A serine in a helix near the C terminus of the target, bacterial NrdH-redoxin, formed a hydrogen bond with the CDR1 backbone of the starting binder, a 118-residue nanobody. All structures and binding effects described here were computed, not measured.

Target sequence: MNDLVYPKILMYSRSFCSDCVRSKAFLDNNNIPYTEINILEDTKAQEKVISLNNGRATVPTIIINNSQKKIILSEPTDAELAKAISKLSLD

Starting binder sequence: QVQLVESGGGLVQAGGSLRLSCVVSGSVSVILIMGWYRQAPGKQRELVAAINEGDDTKYVDSVKGRFTISKDNAKKTVYLQMNSLKPEDTADYFCNLRYLNPGNGNVWGQGTQVTVSS

Here is the predicted structure of the unmutated complex.
Amino acid sequence: MNDLVYPKILMYSRSFCSDCVRSKAFLDNNNIPYTEINILEDTKAQEKVISLNNGRATVPTIIINNSQKKIILSEPTDAELAKAISKLSLD
Amino acid sequence: QVQLVESGGGLVQAGGSLRLSCVVSGSVSVILIMGWYRQAPGKQRELVAAINEGDDTKYVDSVKGRFTISKDNAKKTVYLQMNSLKPEDTADYFCNLRYLNPGNGNVWGQGTQVTVSS
């Protein structure tokens, strides 16, 4: 029935990260599905985050994609995250 | 509580035009998609047109070139301009809103009947 499909959302995070807690709370409170990878527990994920952020292990790093577009956000505000999700909600 | 109020349906002769309106009432923080769906008797509800926050649009093939979706963010209103109407466009037309915050909302209007006579 519904034509809307949420974009695929992958969050690289770590423990003791206030920005990660904020972005997770936003997604959880809106019932938006996402996958979380803790970079302290996954060396390949940490290397990926470093490569995406010009040599820094910046978290949260959030990858949002649908069949045609991809948006990568580093430490977004809730407004920036919501806008990216909306832009990729129509596939 | 978010509600949708549709207007603009009615009876029109083939080749004519109608403009549907859907007004969003209530508090909504982020709109993902607004759209128009239709359902003819004995058929499944189908997407007619949709528009997202960035003004990207999508149309079912049968209405391309004839129908135009647009929005007015200040009035929290979405429109469907329907031109060159055909009898096969006869259906109940429903507004749909997909929104964020609070919660993940998927809200439907009550529907407005469009009847196109030959």

Residues were numbered sequentially along each chain, not by an antibody scheme. Besides that serine, Ser86, CDR1 contacted target Leu4, Ala82, Ser89 and Leu90. CDR2 reached target Lys69, Leu90 and Asp91, while CDR3 met target Asn2, Leu4, Tyr6, Asn30 and Ile32. Each candidate was made from, and compared with, the working design, meaning the best binder up to that point.

Candidate 1 carried Gly103Ala in CDR3, where the glycine had grazed target Asn29 and Asn30. The substitution left the predicted stability of the complex about unchanged and was not kept. The alanine made no lasting contact. Binder Asn101 and Pro102 gained packing while Leu100 lost its contact with target Asn30, changes that may have offset one another.

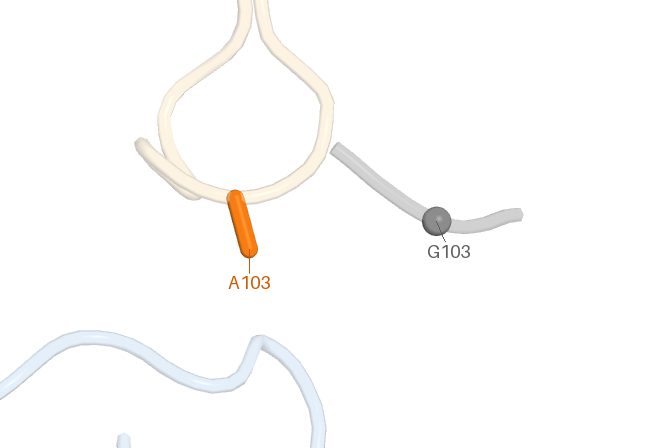
Gly103Ala with the old binder overlaid on the new pose, old side chain gray and new orange; target residues, blue in other close-ups, were too distant to draw. Here and below, any dashes link polar atoms that lie close in one sampled model; the description keeps to bonds found in a majority of the models.

Candidate 2 introduced Asn101Gly in CDR3, at a residue whose backbone hydrogen-bonded to target Asn30. This binder was predicted to engage the target about as tightly as the working design and was not adopted. Glycine preserved the bond, and binder Leu100 gained packing against target Phe26, suggesting that the asparagine side chain was dispensable.

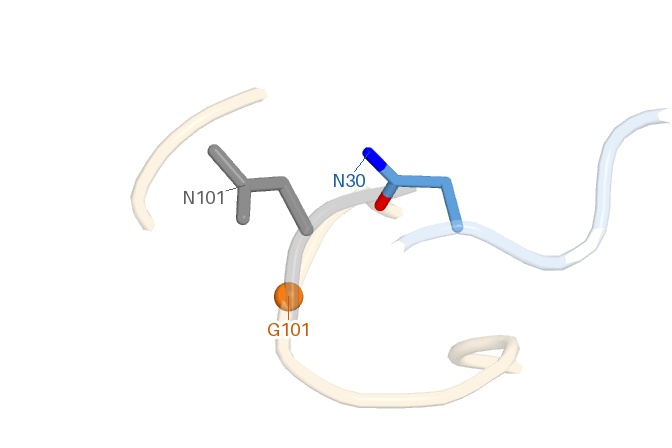
Asn101Gly beside target Asn30.

Candidate 3 combined Lys58Ala in CDR2 with Arg98Tyr and Gly103Asp in CDR3. The lysine had contacted target Leu90 and Asp91, the arginine Asn2 and Leu4, and the glycine, faintly, Asn29 and Asn30. Together the substitutions impaired predicted binding, and no reliable binding arrangement emerged. Removing two hydrogen-bonding, positively charged side chains may have contributed, but the effects could not be separated.

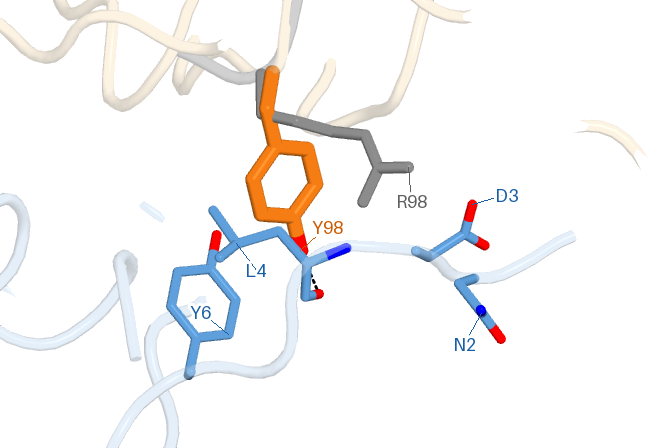
Arg98Tyr with target Asn2, Asp3, Leu4 and Tyr6.

Candidate 4 made Glu53Gly in CDR2, where the glutamate had only brushed target Lys83 and Ser86. It was a stronger predicted binder and became the working design. Gly53 hydrogen-bonded through its backbone to target Ser86, including a bond between the two main chains, and the backbone of binder Leu32 switched from target Ser86 to Ser89. Removing the side chain probably let the loop approach the helix more closely.

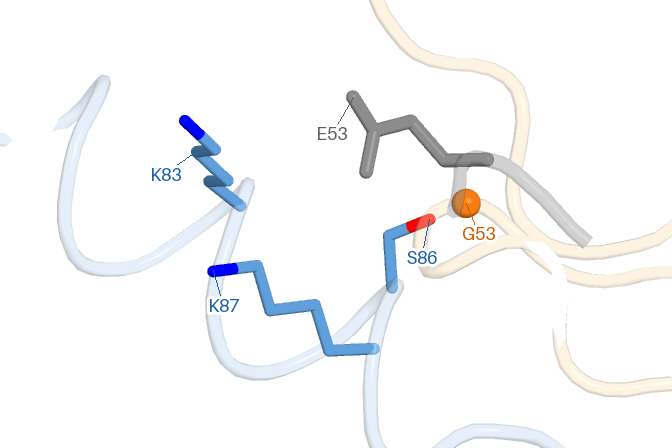
Glu53Gly with target Lys83, Ser86 and Lys87.

Candidate 5 tested Ile31Phe in CDR1, where the isoleucine backbone had bonded to target Ser86. Its computed affinity was lower than that of the working design. The ring lay against target Phe26, Asn30 and Ala82, but the binder shifted, separating its Val30 from target Ala82 and costing its Leu32 the packing on Ser86 and the bond to Ser89. Accommodating the ring apparently cost more than it returned in this setting.

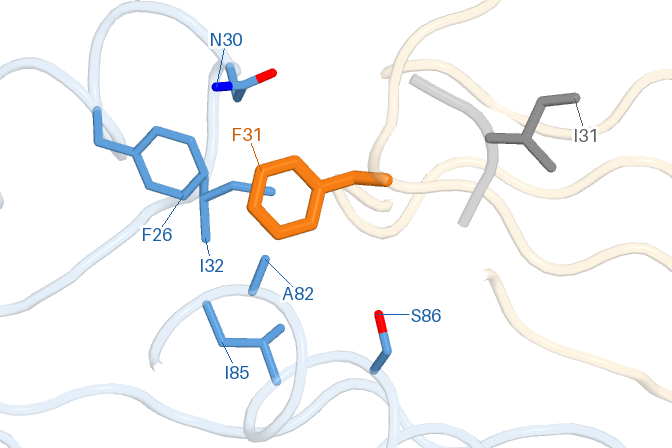
Ile31Phe with target Phe26, Asn30, Ala82 and Ser86, the old binder overlaid on the new pose.

Candidate 6 carried Gly53Thr, replacing the CDR2 glycine bonded to target Ser86. Predicted binding worsened greatly, and the binder could not be placed with confidence. Threonine branches close to the backbone, so it may have crowded the helix or disfavored the loop shape needed for those bonds.

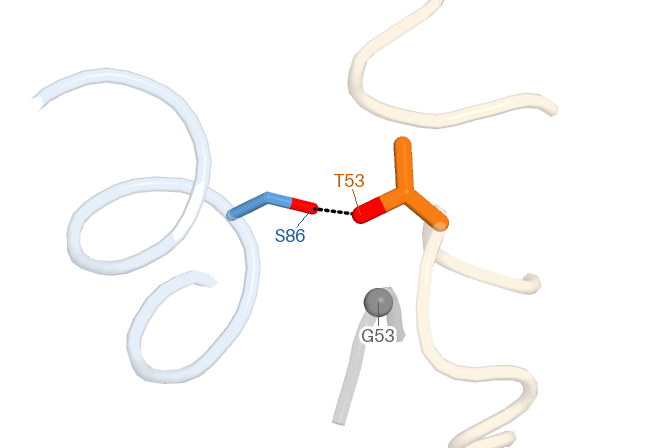
Gly53Thr beside target Ser86.

Candidate 7 changed CDR2 through Gly53Arg, Asp56Ala and Thr57Tyr. The old residues had, respectively, bonded to target Ser86, formed a salt bridge with Lys69 and skimmed Leu90. The set strongly destabilized the modelled complex, leaving its geometry uncertain. Bulk beside the helix and loss of the charge pair were both plausible causes.

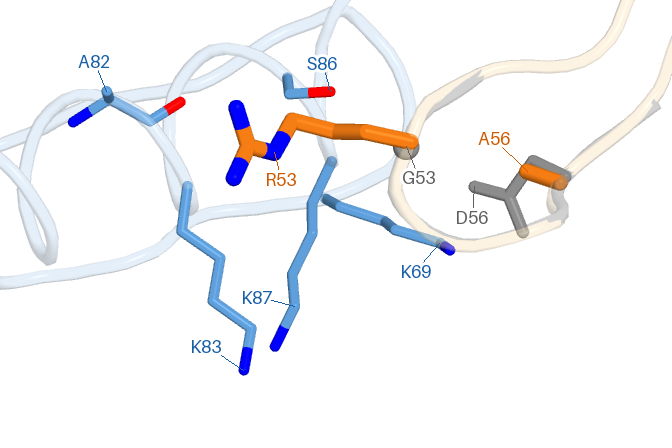
Gly53Arg and Asp56Ala overlaid on the earlier pose, with target Lys69, Lys83, Ser86 and Lys87.

Candidate 8 applied Gly103Ala to the design containing Gly53, in which binder Gly103 lightly touched target Asn29. It was predicted to engage the target less tightly than the working design. Alanine found no stable partner, and the binder moved, losing CDR1 backbone bonds to target Ser86 and Ser89. The methyl group may have acted indirectly, through loop shape.

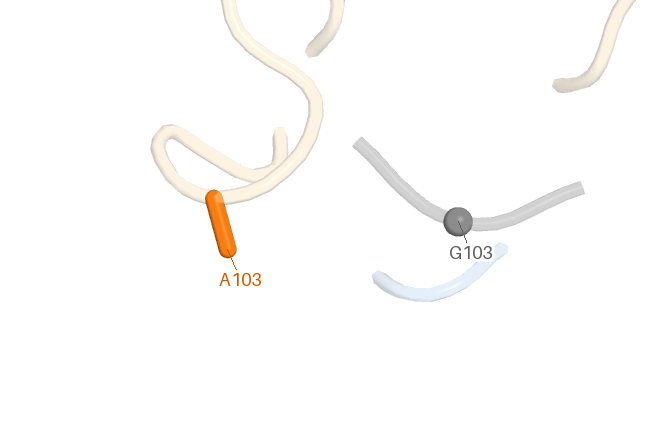
Gly103Ala, the old binder overlaid on the new pose, with no target residue near enough to draw.

Candidate 9 joined Ala50Ile and Gly54Trp in CDR2 with Arg98Val in CDR3. The alanine had rested on target Leu90, the glycine had grazed Ser86 and Lys87, and the arginine had lain against Leu4. These substitutions severely impaired predicted binding and yielded no dependable pose. Tryptophan may have been too large so near the helix, although it was not tested alone.

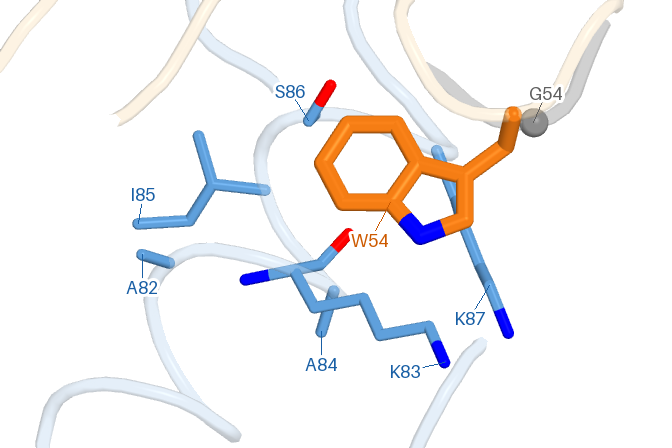
Gly54Trp overlaid on the earlier pose, with target residues Ala82 through Lys87.

Candidate 10 comprised Ile31Asn and Ile33Leu in CDR1 and Arg98Leu in CDR3, at positions contacting target Ser86, Ser89 and Leu4, respectively. It was a far weaker predicted binder than the working design. Its placement was too uncertain for contacts to explain the loss.

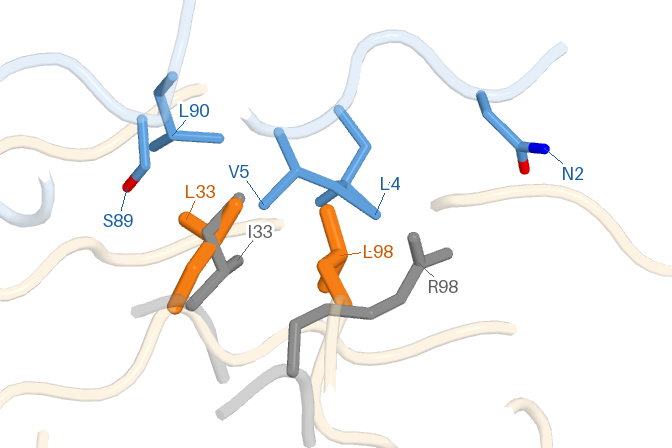
Ile33Leu and Arg98Leu overlaid on the earlier pose, with target Asn2, Leu4, Val5, Ser89 and Leu90.

Candidate 11 introduced Asn104Arg in CDR3, where the asparagine had hydrogen-bonded to target Tyr6. Its expected affinity was lower than that of the working design. Arginine made no persistent contact, and the binder shifted, giving up CDR1 contacts with target Ala82 and Ser86 while gaining others. The short amide probably suited the tyrosine better than a long, charged side chain did.

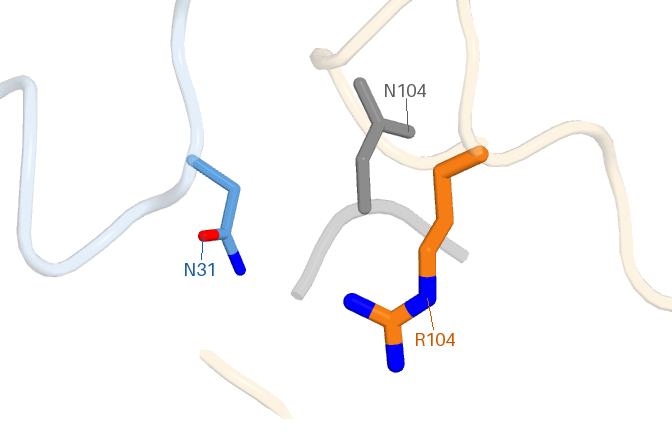
Asn104Arg near target Asn31, the old binder overlaid on the new pose.

Candidate 12 made Leu100Ile in CDR3, where the leucine had packed against target Phe26, Asn30 and Ile32. Predicted binding improved, and the substitution was carried forward. Isoleucine kept the same partners, while binder Asn101 gained packing on target Phe26 and binder Gly103 a backbone bond to target Asn30; some hydrogen bonding to target Ser86 was lost. Branching nearer the backbone may have seated the loop better on this largely hydrophobic patch.

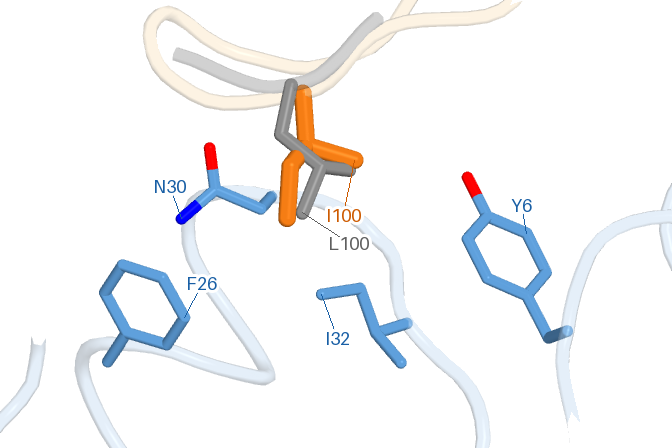
Leu100Ile with target Tyr6, Phe26, Asn30 and Ile32.

Candidate 13 combined Ile31Phe and Ile33Val in CDR1 with Asn101Ala in CDR3. Binder Ile31 had scarcely reached target Ser86, Ile33 had packed against Ser89 and Leu90, and Asn101 had contacted Phe26 and Asn30. The combination stabilized the modelled complex and became the working design. The Phe31 backbone bonded to target Ser86, Val33 added target Val5 to its partners, and Ala101 only brushed target Asn30. CDR3 lost hydrogen bonds to that asparagine but gained one from Pro102 to target Asn31. No single substitution could be credited, though the earlier result for Ile31Phe alone suggested that its cost was either relieved or outweighed here.

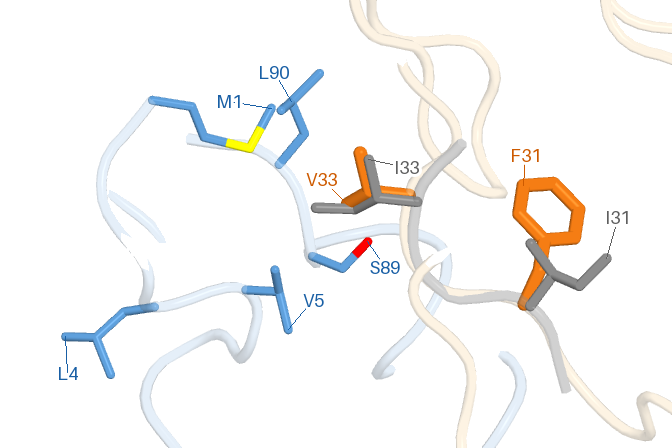
Ile33Val and Ile31Phe with target Met1, Leu4, Val5, Ser89 and Leu90.

Candidate 14 placed Gly103Ala in this new background, where the glycine had no consistent target contact. The binder was predicted to engage the target less tightly than the working design. Alanine grazed target Asn29 and Asn30, and despite some new contacts, the bonds from binder Phe31 to target Ser86 and binder Pro102 to target Asn31 disappeared. Glycine's flexibility seemed to matter more here than in the starting design.

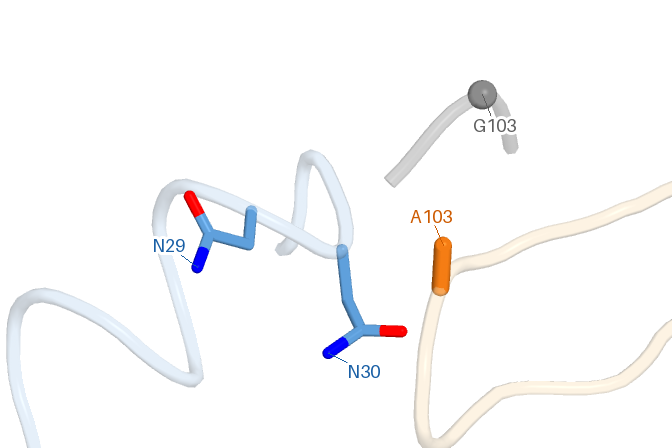
Gly103Ala with target Asn29 and Asn30, the old binder overlaid on the new pose.

Candidate 15 carried Asn96Leu at the base of CDR3, where the asparagine had no regular partner on the target. The substitution impaired predicted binding. Leucine likewise made no stable contact; binder Val33 lost target Val5, while binder Gly53 gained a bond to target Ser86. These contacts did not clearly explain the result.

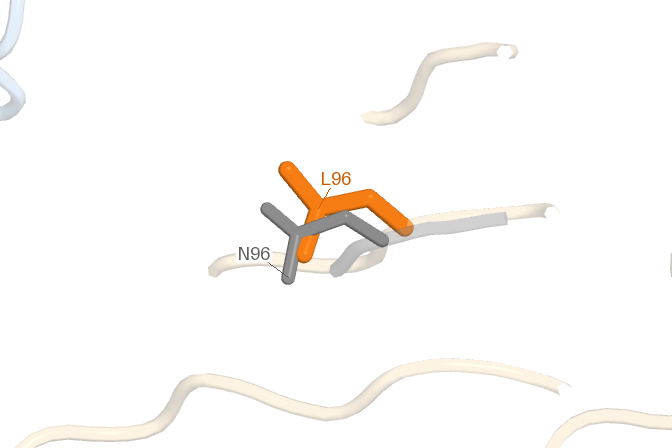
Asn96Leu, with no target residue close enough to draw.

Candidate 16 tested the reversion Ile100Leu, at the CDR3 residue packed against target Phe26, Asn30, Ile32 and Ala82. It was a weaker predicted binder than the working design. Leucine retained the other partners but lost Ala82, suggesting that isoleucine better spanned the two target helices. The preference for isoleucine thus held in both backgrounds.

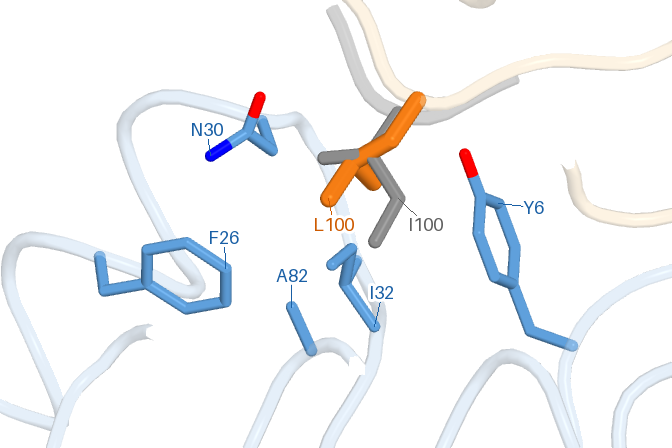
Ile100Leu with target Tyr6, Phe26, Asn30, Ile32 and Ala82.

Candidate 17 altered CDR3 with Asn96Leu, Ala101Pro and Gly103Ala. Of the old residues, only Ala101 had touched the target, lightly, at Asn30. Computed affinity was far lower than that of the working design. Leu96 packed against target Leu4, Pro101 brushed target Asn30, and Ala103 packed against and bonded to that same residue. However, CDR1 lost contacts with target Val5, Ser86 and Ser89, so a stiffer CDR3 may have gained its contacts at CDR1's expense.

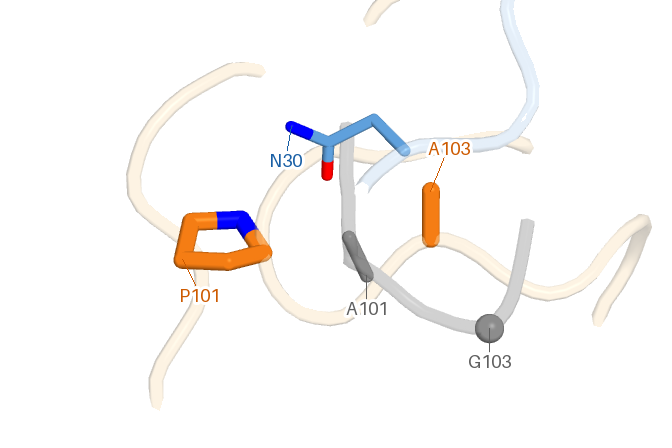
Gly103Ala and Ala101Pro with target Asn30, the old binder overlaid on the new pose.

Candidate 18 brought together Val33Trp in CDR1 with Asn52Ser and Asp56Met in CDR2. The valine had packed against target Val5, Ser89 and Leu90, the asparagine had contacted Lys87 and Leu90, and the aspartate had paired with Lys69. Predicted binding worsened sharply. Trp33 additionally reached target Leu4 and Tyr6, Ser52 bonded to the backbone of target Ser89, and Met56 lay against target Leu90. The binder shifted and lost the salt bridge, along with the backbone bonds from its Leu32 to target Ser89 and its Gly53 to target Ser86. The added packing apparently could not replace these polar anchors.

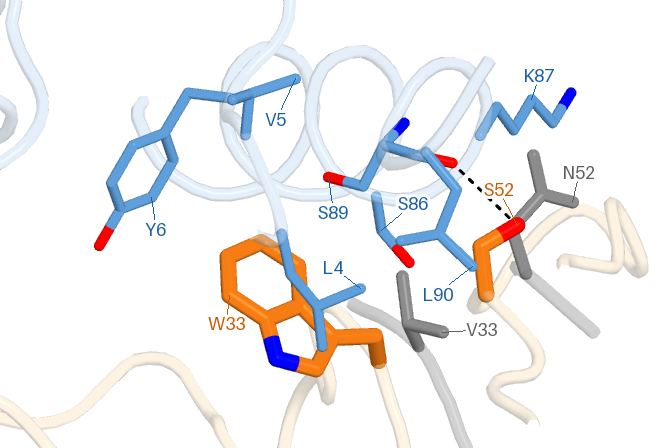
Val33Trp and Asn52Ser with target Leu4, Val5, Tyr6, Ser86, Lys87, Ser89 and Leu90.

The best design overall was candidate 13, carrying Ile31Phe, Ile33Val, Glu53Gly, Leu100Ile and Asn101Ala. It was predicted to bind far better than the starting binder, and its interface was modelled with confidence.

Final binder sequence: QVQLVESGGGLVQAGGSLRLSCVVSGSVSVFLVMGWYRQAPGKQRELVAAINGGDDTKYVDSVKGRFTISKDNAKKTVYLQMNSLKPEDTADYFCNLRYIAPGNGNVWGQGTQVTVSS

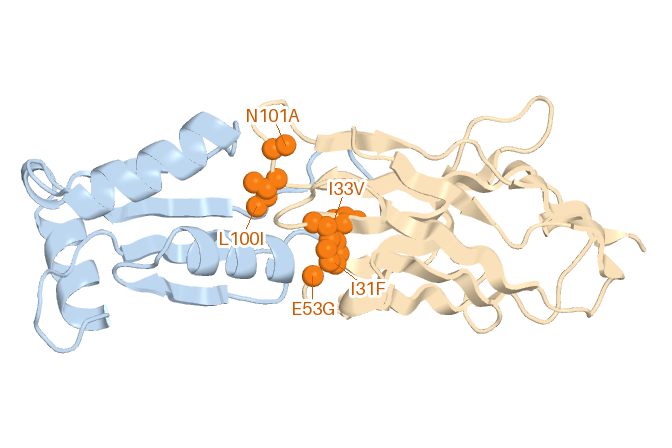
The final complex, with the target pale blue, the binder pale orange and the side chains that differ from the start as orange spheres.

Overall, the predictions favored a binder that laid its backbone close to target Ser86 and Ser89, with glycine at binder position 53 and further main-chain bonds from positions 31 and 32. Modest hydrophobic side chains carried much of the packing: binder Ile100, preferred over leucine, on target Phe26, Asn30, Ile32 and Ala82; binder Leu32 on target Val5, Tyr6, Ile85 and Ser89; and binder Val33 on target Val5, Ser89 and Leu90. Binder Ala50, Asn52 and Lys58 surrounded target Leu90, the acidic Asp56 paired with target Lys69, and Arg98 rested on target Val5, although these positions, like position 33, were changed only in combinations.

The predictions also favored keeping binder Asn96, Gly103 and Asn104, even though they lay outside the main final contacts. They disfavored side chains at position 53 and, less certainly, added bulk in CDR2 or at position 33 and a stiffened CDR3. New contacts did not improve predicted binding when they came with a shift of the binder and the loss of its backbone bonds to the target serines.